The target is LptC, the periplasmic protein of the LPS export ABC transporter, from the bacterium *Hymenobacter*. The binder is a minibinder of 82 residues.

Target sequence: MKSGQWLAGWLLMGPVLLSAGCHKADEVAAKPIDYQGPTVETRNVLLLYSDSARLRVRLKAPLEQGFESGDRVYPEGVALTFMDQEGETVANTITGKYGRYQRNQNLFTIRGDVRVTNVAKQQRMNTEEAFYDQNKASIYTKPETEIKVTTPTEVLTGRGLTANQDFSLYKILDPTGEFTVQEGSPVAAPVTLSTDTAP

Starting binder sequence: MKEITIRIRRLKDGKLKVTISFKNGEELPNSNSNLQAYLAQVKDLLDEDDDIELTIKPENDDDDEWVERTLRKIEKYLRKKR

Computed backbone of the complex, before any changes:
Amino acid sequence: MKSGQWLAGWLLMGPVLLSAGCHKADEVAAKPIDYQGPTVETRNVLLLYSDSARLRVRLKAPLEQGFESGDRVYPEGVALTFMDQEGETVANTITGKYGRYQRNQNLFTIRGDVRVTNVAKQQRMNTEEAFYDQNKASIYTKPETEIKVTTPTEVLTGRGLTANQDFSLYKILDPTGEFTVQEGSPVAAPVTLSTDTAP
Amino acid sequence: MKEITIRIRRLKDGKLKVTISFKNGEELPNSNSNLQAYLAQVKDLLDEDDDIELTIKPENDDDDEWVERTLRKIEKYLRKKR
């Protein structure tokens, strides 16, 4: 019993001939190959990325433009929030006036008044352009990009930064650190940080 | 060729400003940045590489006694061999 094996297949092809007259399908199903504008726009975007039922990353933006390539652009600003390992508190953030996601590279580019924070250490990095590499879980700048890292007690400046995703470890090329010291020893003698100046 | 410069001056509010600058391709890992951690890293670098030029000086010519005492403490710490 080999019902429909044959002739049905032929018939299905013929009549279902979505015939060239289906111009609507072409217009709806695909955009022209040379079309370079966004195919989807979404306002007030909130994206939650979770791993094993734990929130890992939150993305917020006023406008997301999606492209056929899978790339995304955030022309009105972007905020990435990275959660701690438990998914309960914010570990660090990245914000900027413009964002771009390149799907082929799994790479975010953030530009314009870029601010990266580490909440636990009260650290902020300021720069004009930074990259977040999802594959390596790292944050970096170009080698020539000026950066500034600020804590309550110190200011670090330099060119070229690389860091892990939660900004707990970072390297700066040819840094300059400025430290403000009250009366007492600034030396790394760990213990009794005497407040007197008499040693 | 690698250079580390430490400069110190008195601020108007009575505090000291310590500036540590690195030149010529030195990357400084910073996981717990404060002055003590930086000085420890500088010491580790100096212990590992004899070709690093270290300069420790006042930032201006004000002959401040506290600046001079702090310079001496930092230099003693950094140049002390283990």

The structures here are models, and every statement about binding rests on a computed judgment of the interface, not a measurement.

In the starting design, the binder's second and third strands lay along the target's edge between Y170 and V181. Much of the grip came from backbone hydrogen bonds: binder L16, V18 and I20 paired with the target's V181, F179 and G177, while L28 and N30 paired with I172 and Y170. The binder's first helix placed L35 and Y38 against the target's F179, and its second helix set W66 and Y77 against Q182, E183 and A188. Each round below tested two changes on the parent, the best design so far.

### Round 1: positions 23 and 73

The changes were K to E at position 23, on the second strand, and K to I at position 73, on the second helix. In the parent, K23 only grazed the target's D174, and K73 made slight contact with V187.

The new design was predicted to bind far worse, so the parent stayed. The model gave neither new residue a dependable position. One possible reason is that E23 put a negative charge near the target's negative D174, though the pair of changes leaves the blame unassigned.

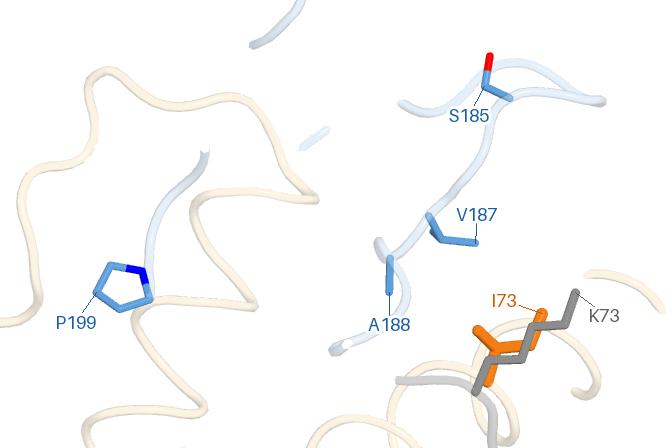
K to I at position 73, near the target's S185, V187, A188 and P199, with the old side chain gray, the new one orange and target residues blue. Here and below, any dashes link polar atoms that lie close in one sampled model; the text counts only contacts that most of the models share.

### Round 2: positions 11 and 73

Here L became T at position 11, on the first strand, and K became V at position 73. L11 had lightly touched the target's T180; K73 again started beside V187.

Predicted binding was essentially unchanged, and the parent was kept. V73 now packed against V187, a plausible match of two nonpolar side chains, while T11 had no lasting contact. Elsewhere, binder R9 formed a salt bridge with the target's E178, but K15 lost its packing on Q182.

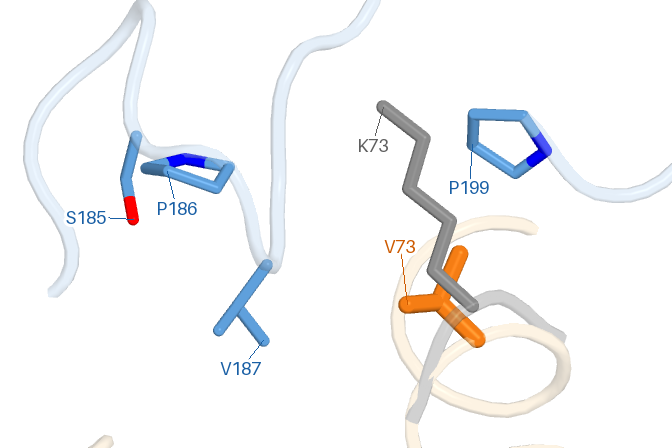
K to V at position 73, with the target's S185, P186, V187 and P199.

### Round 3: positions 22 and 29

Next came F to I at position 22, on the second strand, and P to V at position 29, on the third. F22 packed on the target's D174 and P175 and shared a backbone hydrogen bond with P175. P29 packed on K171.

This version is expected to be a stronger binder, and both changes were carried forward. I22 kept its backbone bond and its packing on P175, and V29 gained a backbone bond with Y170. Valine generally suits a strand better than proline, which may have helped. Binder E26 lost its backbone bonds to D174, so the gain was not free.

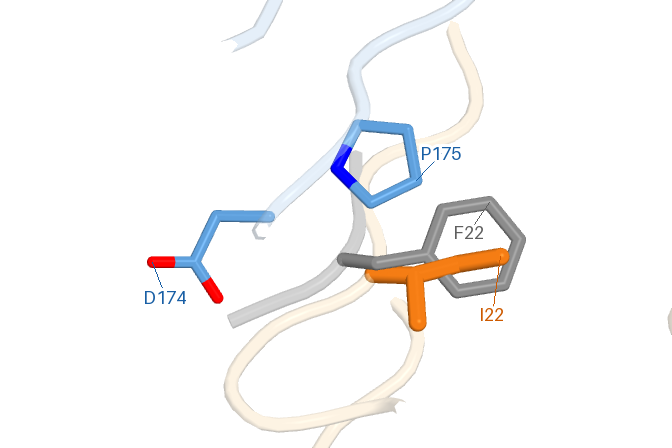
F to I at position 22, with the target's D174 and P175.

### Round 4: positions 27 and 30

Two more third-strand positions changed: E to M at 27 and N to R at 30. E27 had brushed the target's K171 and I172, and N30 had made only light contact with S168, L169 and Y170.

The design was predicted to bind better, and M27 and R30 joined the parent. M27 packed on P175 and paired through its backbone with I172; R30 packed on L169. The nonpolar methionine probably suits P175 better than a charged glutamate. Nearby, the binder's E26 gained a salt bridge with the target's K171.

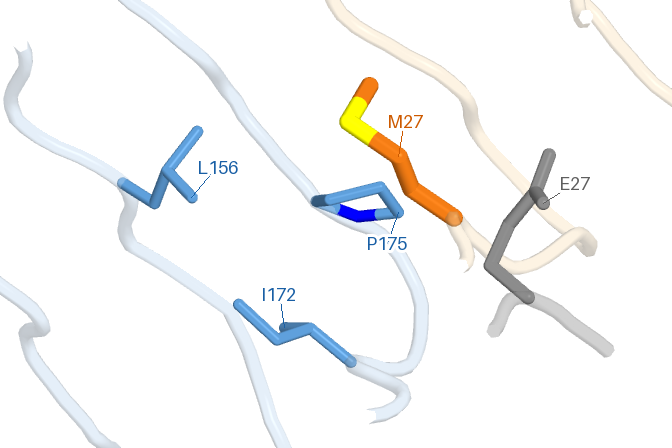
E to M at position 27, with the target's L156, I172 and P175.

### Round 5: positions 38 and 69

The first helix received Y to R at position 38, and the second helix R to Q at position 69. Y38 hydrogen-bonded to the target's E154 and packed on F179. R69 had no steady contact.

Predicted binding was improved again, and both changes were kept. R38 still packed on F179 but now met E154 through a salt bridge; its positive charge opposite a negative one is a likely reason for the gain. Q69 remained out of contact, so its part is unclear. Some packing by I20, Q36 and Y77 was lost.

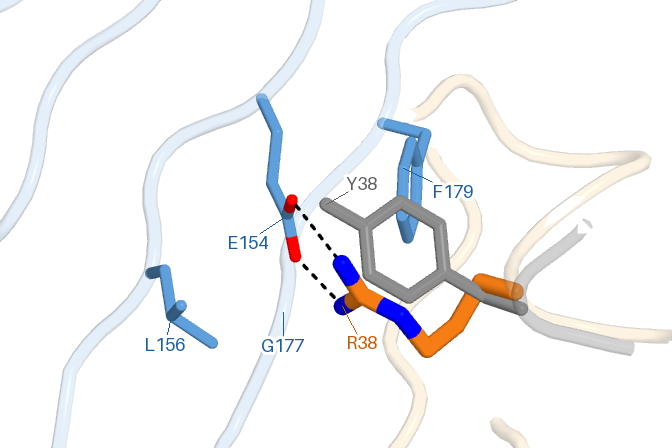
Y to R at position 38, with the target's E154, L156, G177 and F179.

### Round 6: positions 16 and 28

L became F at position 16 and I at position 28. In the parent, L16 paired with the target's V181 through its backbone, and L28 packed on L169.

The result was predicted to bind about as well as the parent, which stayed in place. F16 kept the backbone pairing and added packing on E183; I28 touched K171 as well as L169. Against that, W66 lost Q182 and T70 lost V187, which may have offset the gains.

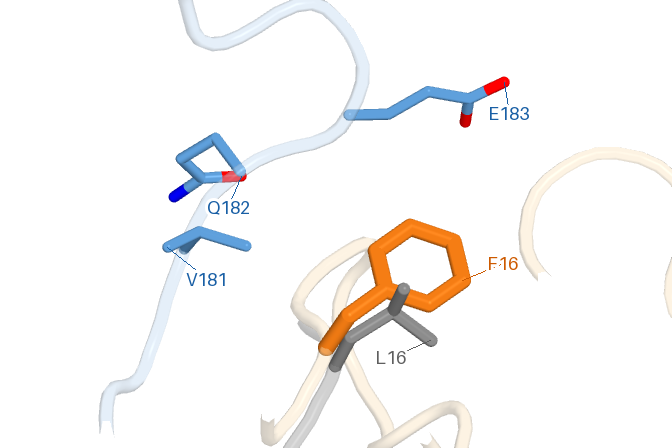
L to F at position 16, with the target's V181, Q182 and E183.

### Round 7: positions 20 and 21

This round paired I to V at position 20 with S to A at position 21. I20 held the target's G177 by a backbone hydrogen bond, while S21 both hydrogen-bonded to T176 and packed on it.

No real shift in predicted binding followed, and neither change was adopted. V20 preserved the backbone bond. A21 still packed on T176 but, lacking a hydroxyl, lost the hydrogen bond, which seems to have mattered little in this pairing.

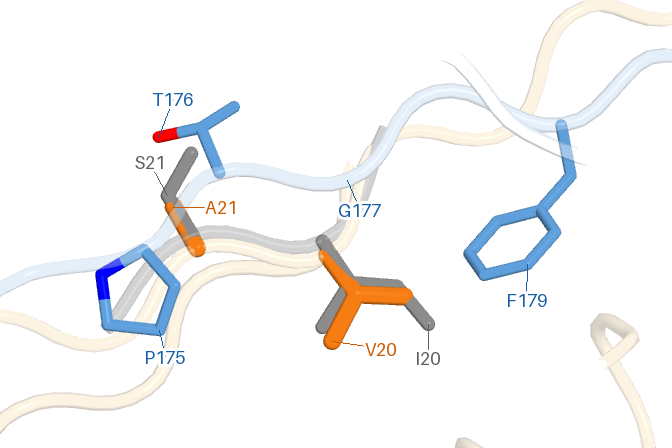
I to V at position 20 and S to A at position 21, with the target's P175, T176, G177 and F179.

### Round 8: positions 28 and 35

L to I was tried at both positions, 28 on the third strand and 35 on the first helix. L28 packed on the target's L169; L35 packed on F179 and V187.

Predicted binding was again unchanged, so the parent remained. I35 kept both partners and also reached V181, while I28 added K171. Leucine and isoleucine are similar in size and equally nonpolar, which fits the flat result.

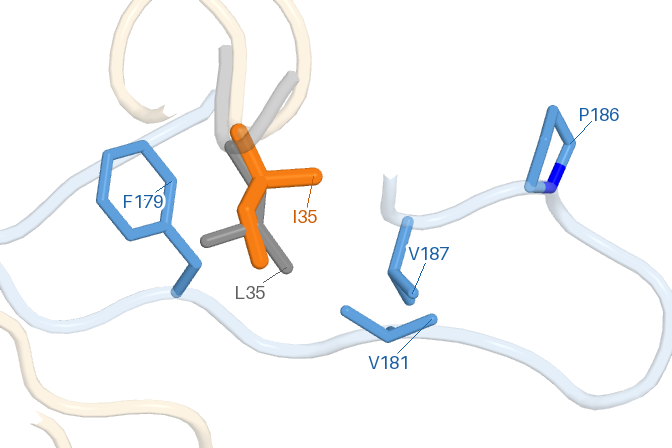
L to I at position 35, with the target's F179, V181, P186 and V187.

### Round 9: positions 27 and 40

M became H at position 27, and A became V at position 40 on the first helix. M27 packed on the target's P175 and paired with I172; A40 had no steady contact.

The new design is expected to be a weaker binder, and the parent was retained. Yet H27 kept both contacts, and V40 gained packing on P190, so the contacts do not explain the drop. Histidine's greater polarity beside P175 is one possibility.

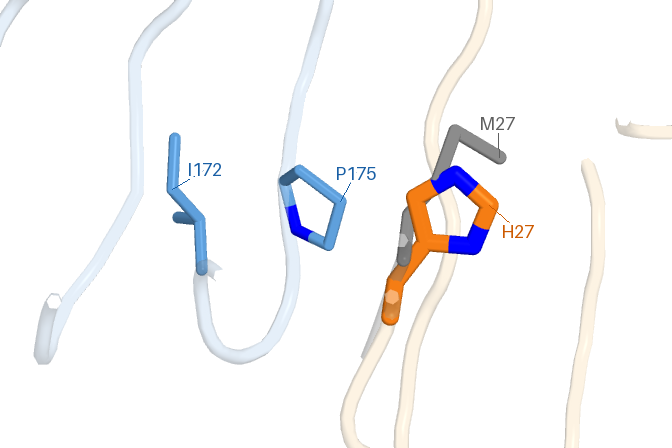
M to H at position 27, with the target's I172 and P175.

### Round 10: positions 39 and 74

The changes were L to Y at position 39, on the first helix, and I to A at position 74, on the second. L39 barely met the target's V187, whereas I74 packed on it.

The prediction was level with the parent, which was kept. Y39's side chain hydrogen-bonded to the backbone of A188 and packed on A189 and P190. The smaller A74 gave up V187 for P190, and T70 lost V187 too. The gains and losses may have balanced.

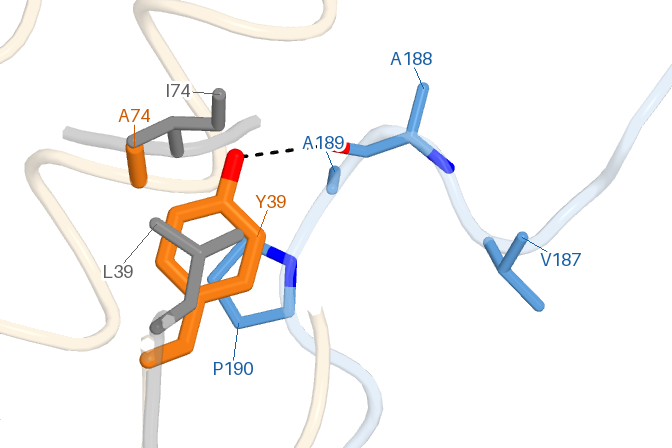
L to Y at position 39 and I to A at position 74, with the target's V187, A188, A189 and P190.

### Round 11: positions 16 and 77

L to H at position 16 was combined with Y to Q at position 77, on the second helix. L16 paired with the target's V181 through its backbone, and Y77 packed on A188.

Predicted binding held steady, and the parent did not change. H16 retained the backbone pairing, which may be why the new side chain cost little. Q77 replaced packing with a side-chain hydrogen bond to the backbone of A189.

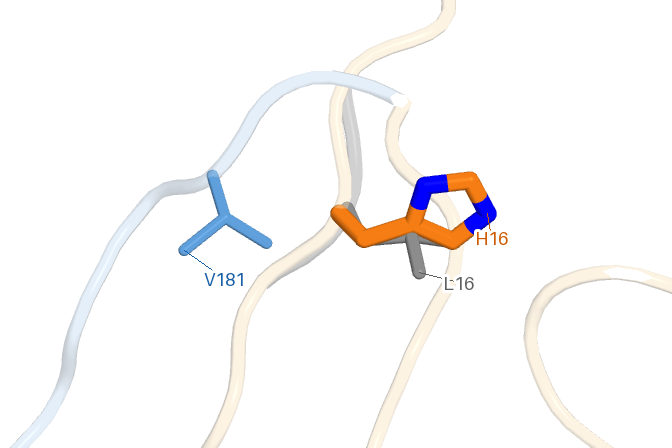
L to H at position 16, with the target's V181.

### Round 12: positions 18 and 28

V became P at position 18, in the middle of the second strand, and L became I at position 28. V18 shared a backbone hydrogen bond with the target's F179; L28 packed on L169.

This design was predicted to bind worse and was set aside. P18 was still modelled with the backbone bond and even packed on F179 and V181, so the contacts show no clear loss. Since L to I at 28 had twice been neutral in other pairings, suspicion falls on proline, which often disrupts strands.

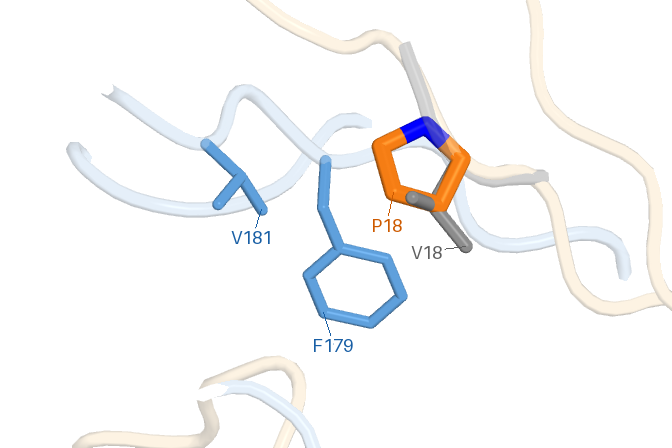
V to P at position 18, with the target's F179 and V181.

### Round 13: positions 16 and 28

L became F at position 16 and N at position 28. The parent's L16 still relied on its backbone link to the target's V181, and L28 on packing against L169.

The outcome was predicted to be about equal to the parent, which stayed. F16 again packed on E183, and binder G14 gained a backbone bond with that residue. The polar N28 lost L169, leaving only faint contact with Y170 and K171; the gains nearby may have compensated.

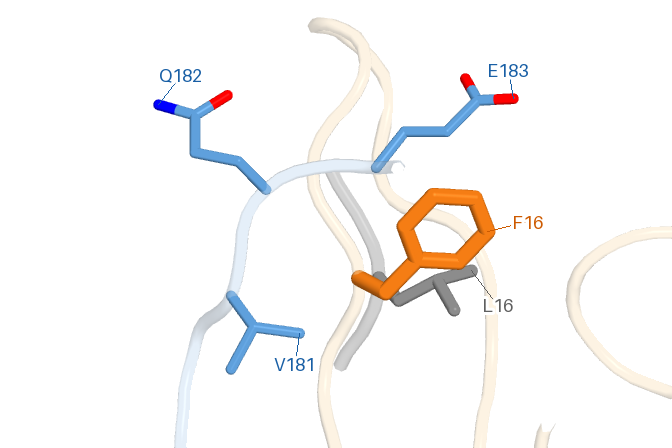
L to F at position 16, with the target's V181, Q182 and E183.

### Round 14: positions 15 and 37

K to N at position 15, on the second strand, was joined by A to K at position 37, on the first helix. K15 packed on the target's T180 and Q182; A37 had no steady contact.

Predicted binding was unchanged, and neither change was taken up. N15 kept both neighbors and added V181, while K37 stayed out of contact. Q36 lost its side-chain hydrogen bond to the backbone of P186.

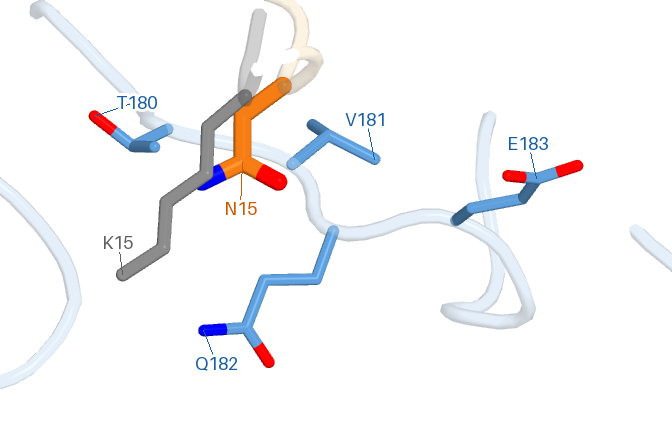
K to N at position 15, with the target's T180, V181, Q182 and E183.

### Round 15: positions 24 and 32

Two loop residues changed: N to S at position 24 and N to V at position 32. N24's backbone hydrogen-bonded to the target's D174, and N32 lightly touched K121, Q123, P152 and T153.

Predicted binding was reduced, so the parent stood. S24 kept its bond, and V32 packed on F179 and gained a backbone bond to T153. However, neighboring S31 lost its backbone pairing and packing with S168, a possible reason for the decline.

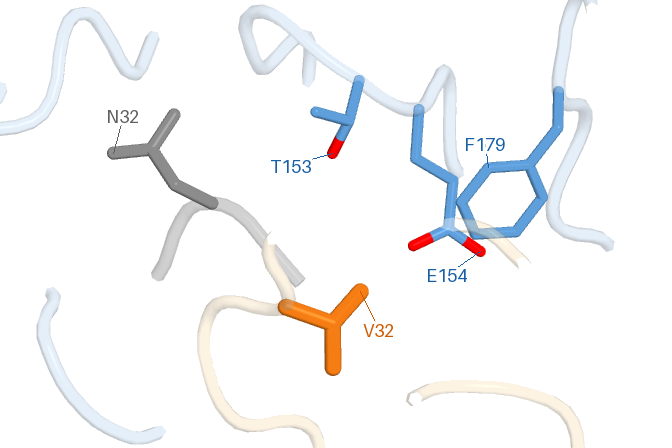
N to V at position 32, with the old binder laid onto the new pose and the target's T153, E154 and F179.

### The final design

The best design was the parent from round 5, carrying I22, M27, V29, R30, R38 and Q69. It is predicted to be a far stronger binder than the starting design, with a confidently modelled interface.

Final binder sequence: MKEITIRIRRLKDGKLKVTISIKNGEMLVRSNSNLQARLAQVKDLLDEDDDIELTIKPENDDDDEWVEQTLRKIEKYLRKKR

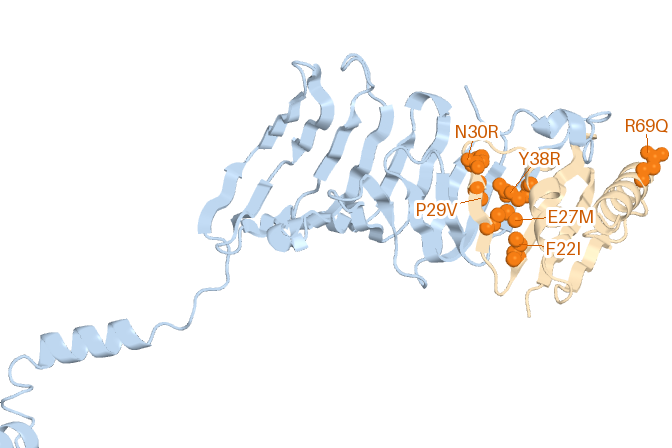
The whole final complex, with the target pale blue, the binder pale orange and the side chains that differ from the start shown as orange spheres.

### What this target wants from a binder

The predictions favor two binder strands paired with the target's edge from Y170 to V181. Positions 16, 18, 20, 22, 27 and 29 carry much of that pairing. Strand-friendly side chains such as valine and isoleucine fit at 18, 20, 22 and 29. Proline is best avoided at 18, and replacing it at 29 accompanied a gain, though neither was tested alone.

Position 27 favors nonpolar methionine beside P175 over glutamate or, more tentatively, histidine. Arginine is favored at 38, where it can meet E154 and still pack on F179, and is a reasonable choice at 30, over L169. Position 35 needs a nonpolar residue against F179 and V187; leucine and isoleucine looked interchangeable.

Positions 15, 16 and 28 tolerated varied side chains in the pairs tried, so they offer freedom more than obvious gains. Near D174, added negative charge at 23 looks risky, and the loop at 24 and 32 is best left alone unless S31's contacts with S168 can be kept. New contacts by themselves were no guarantee of better predicted binding.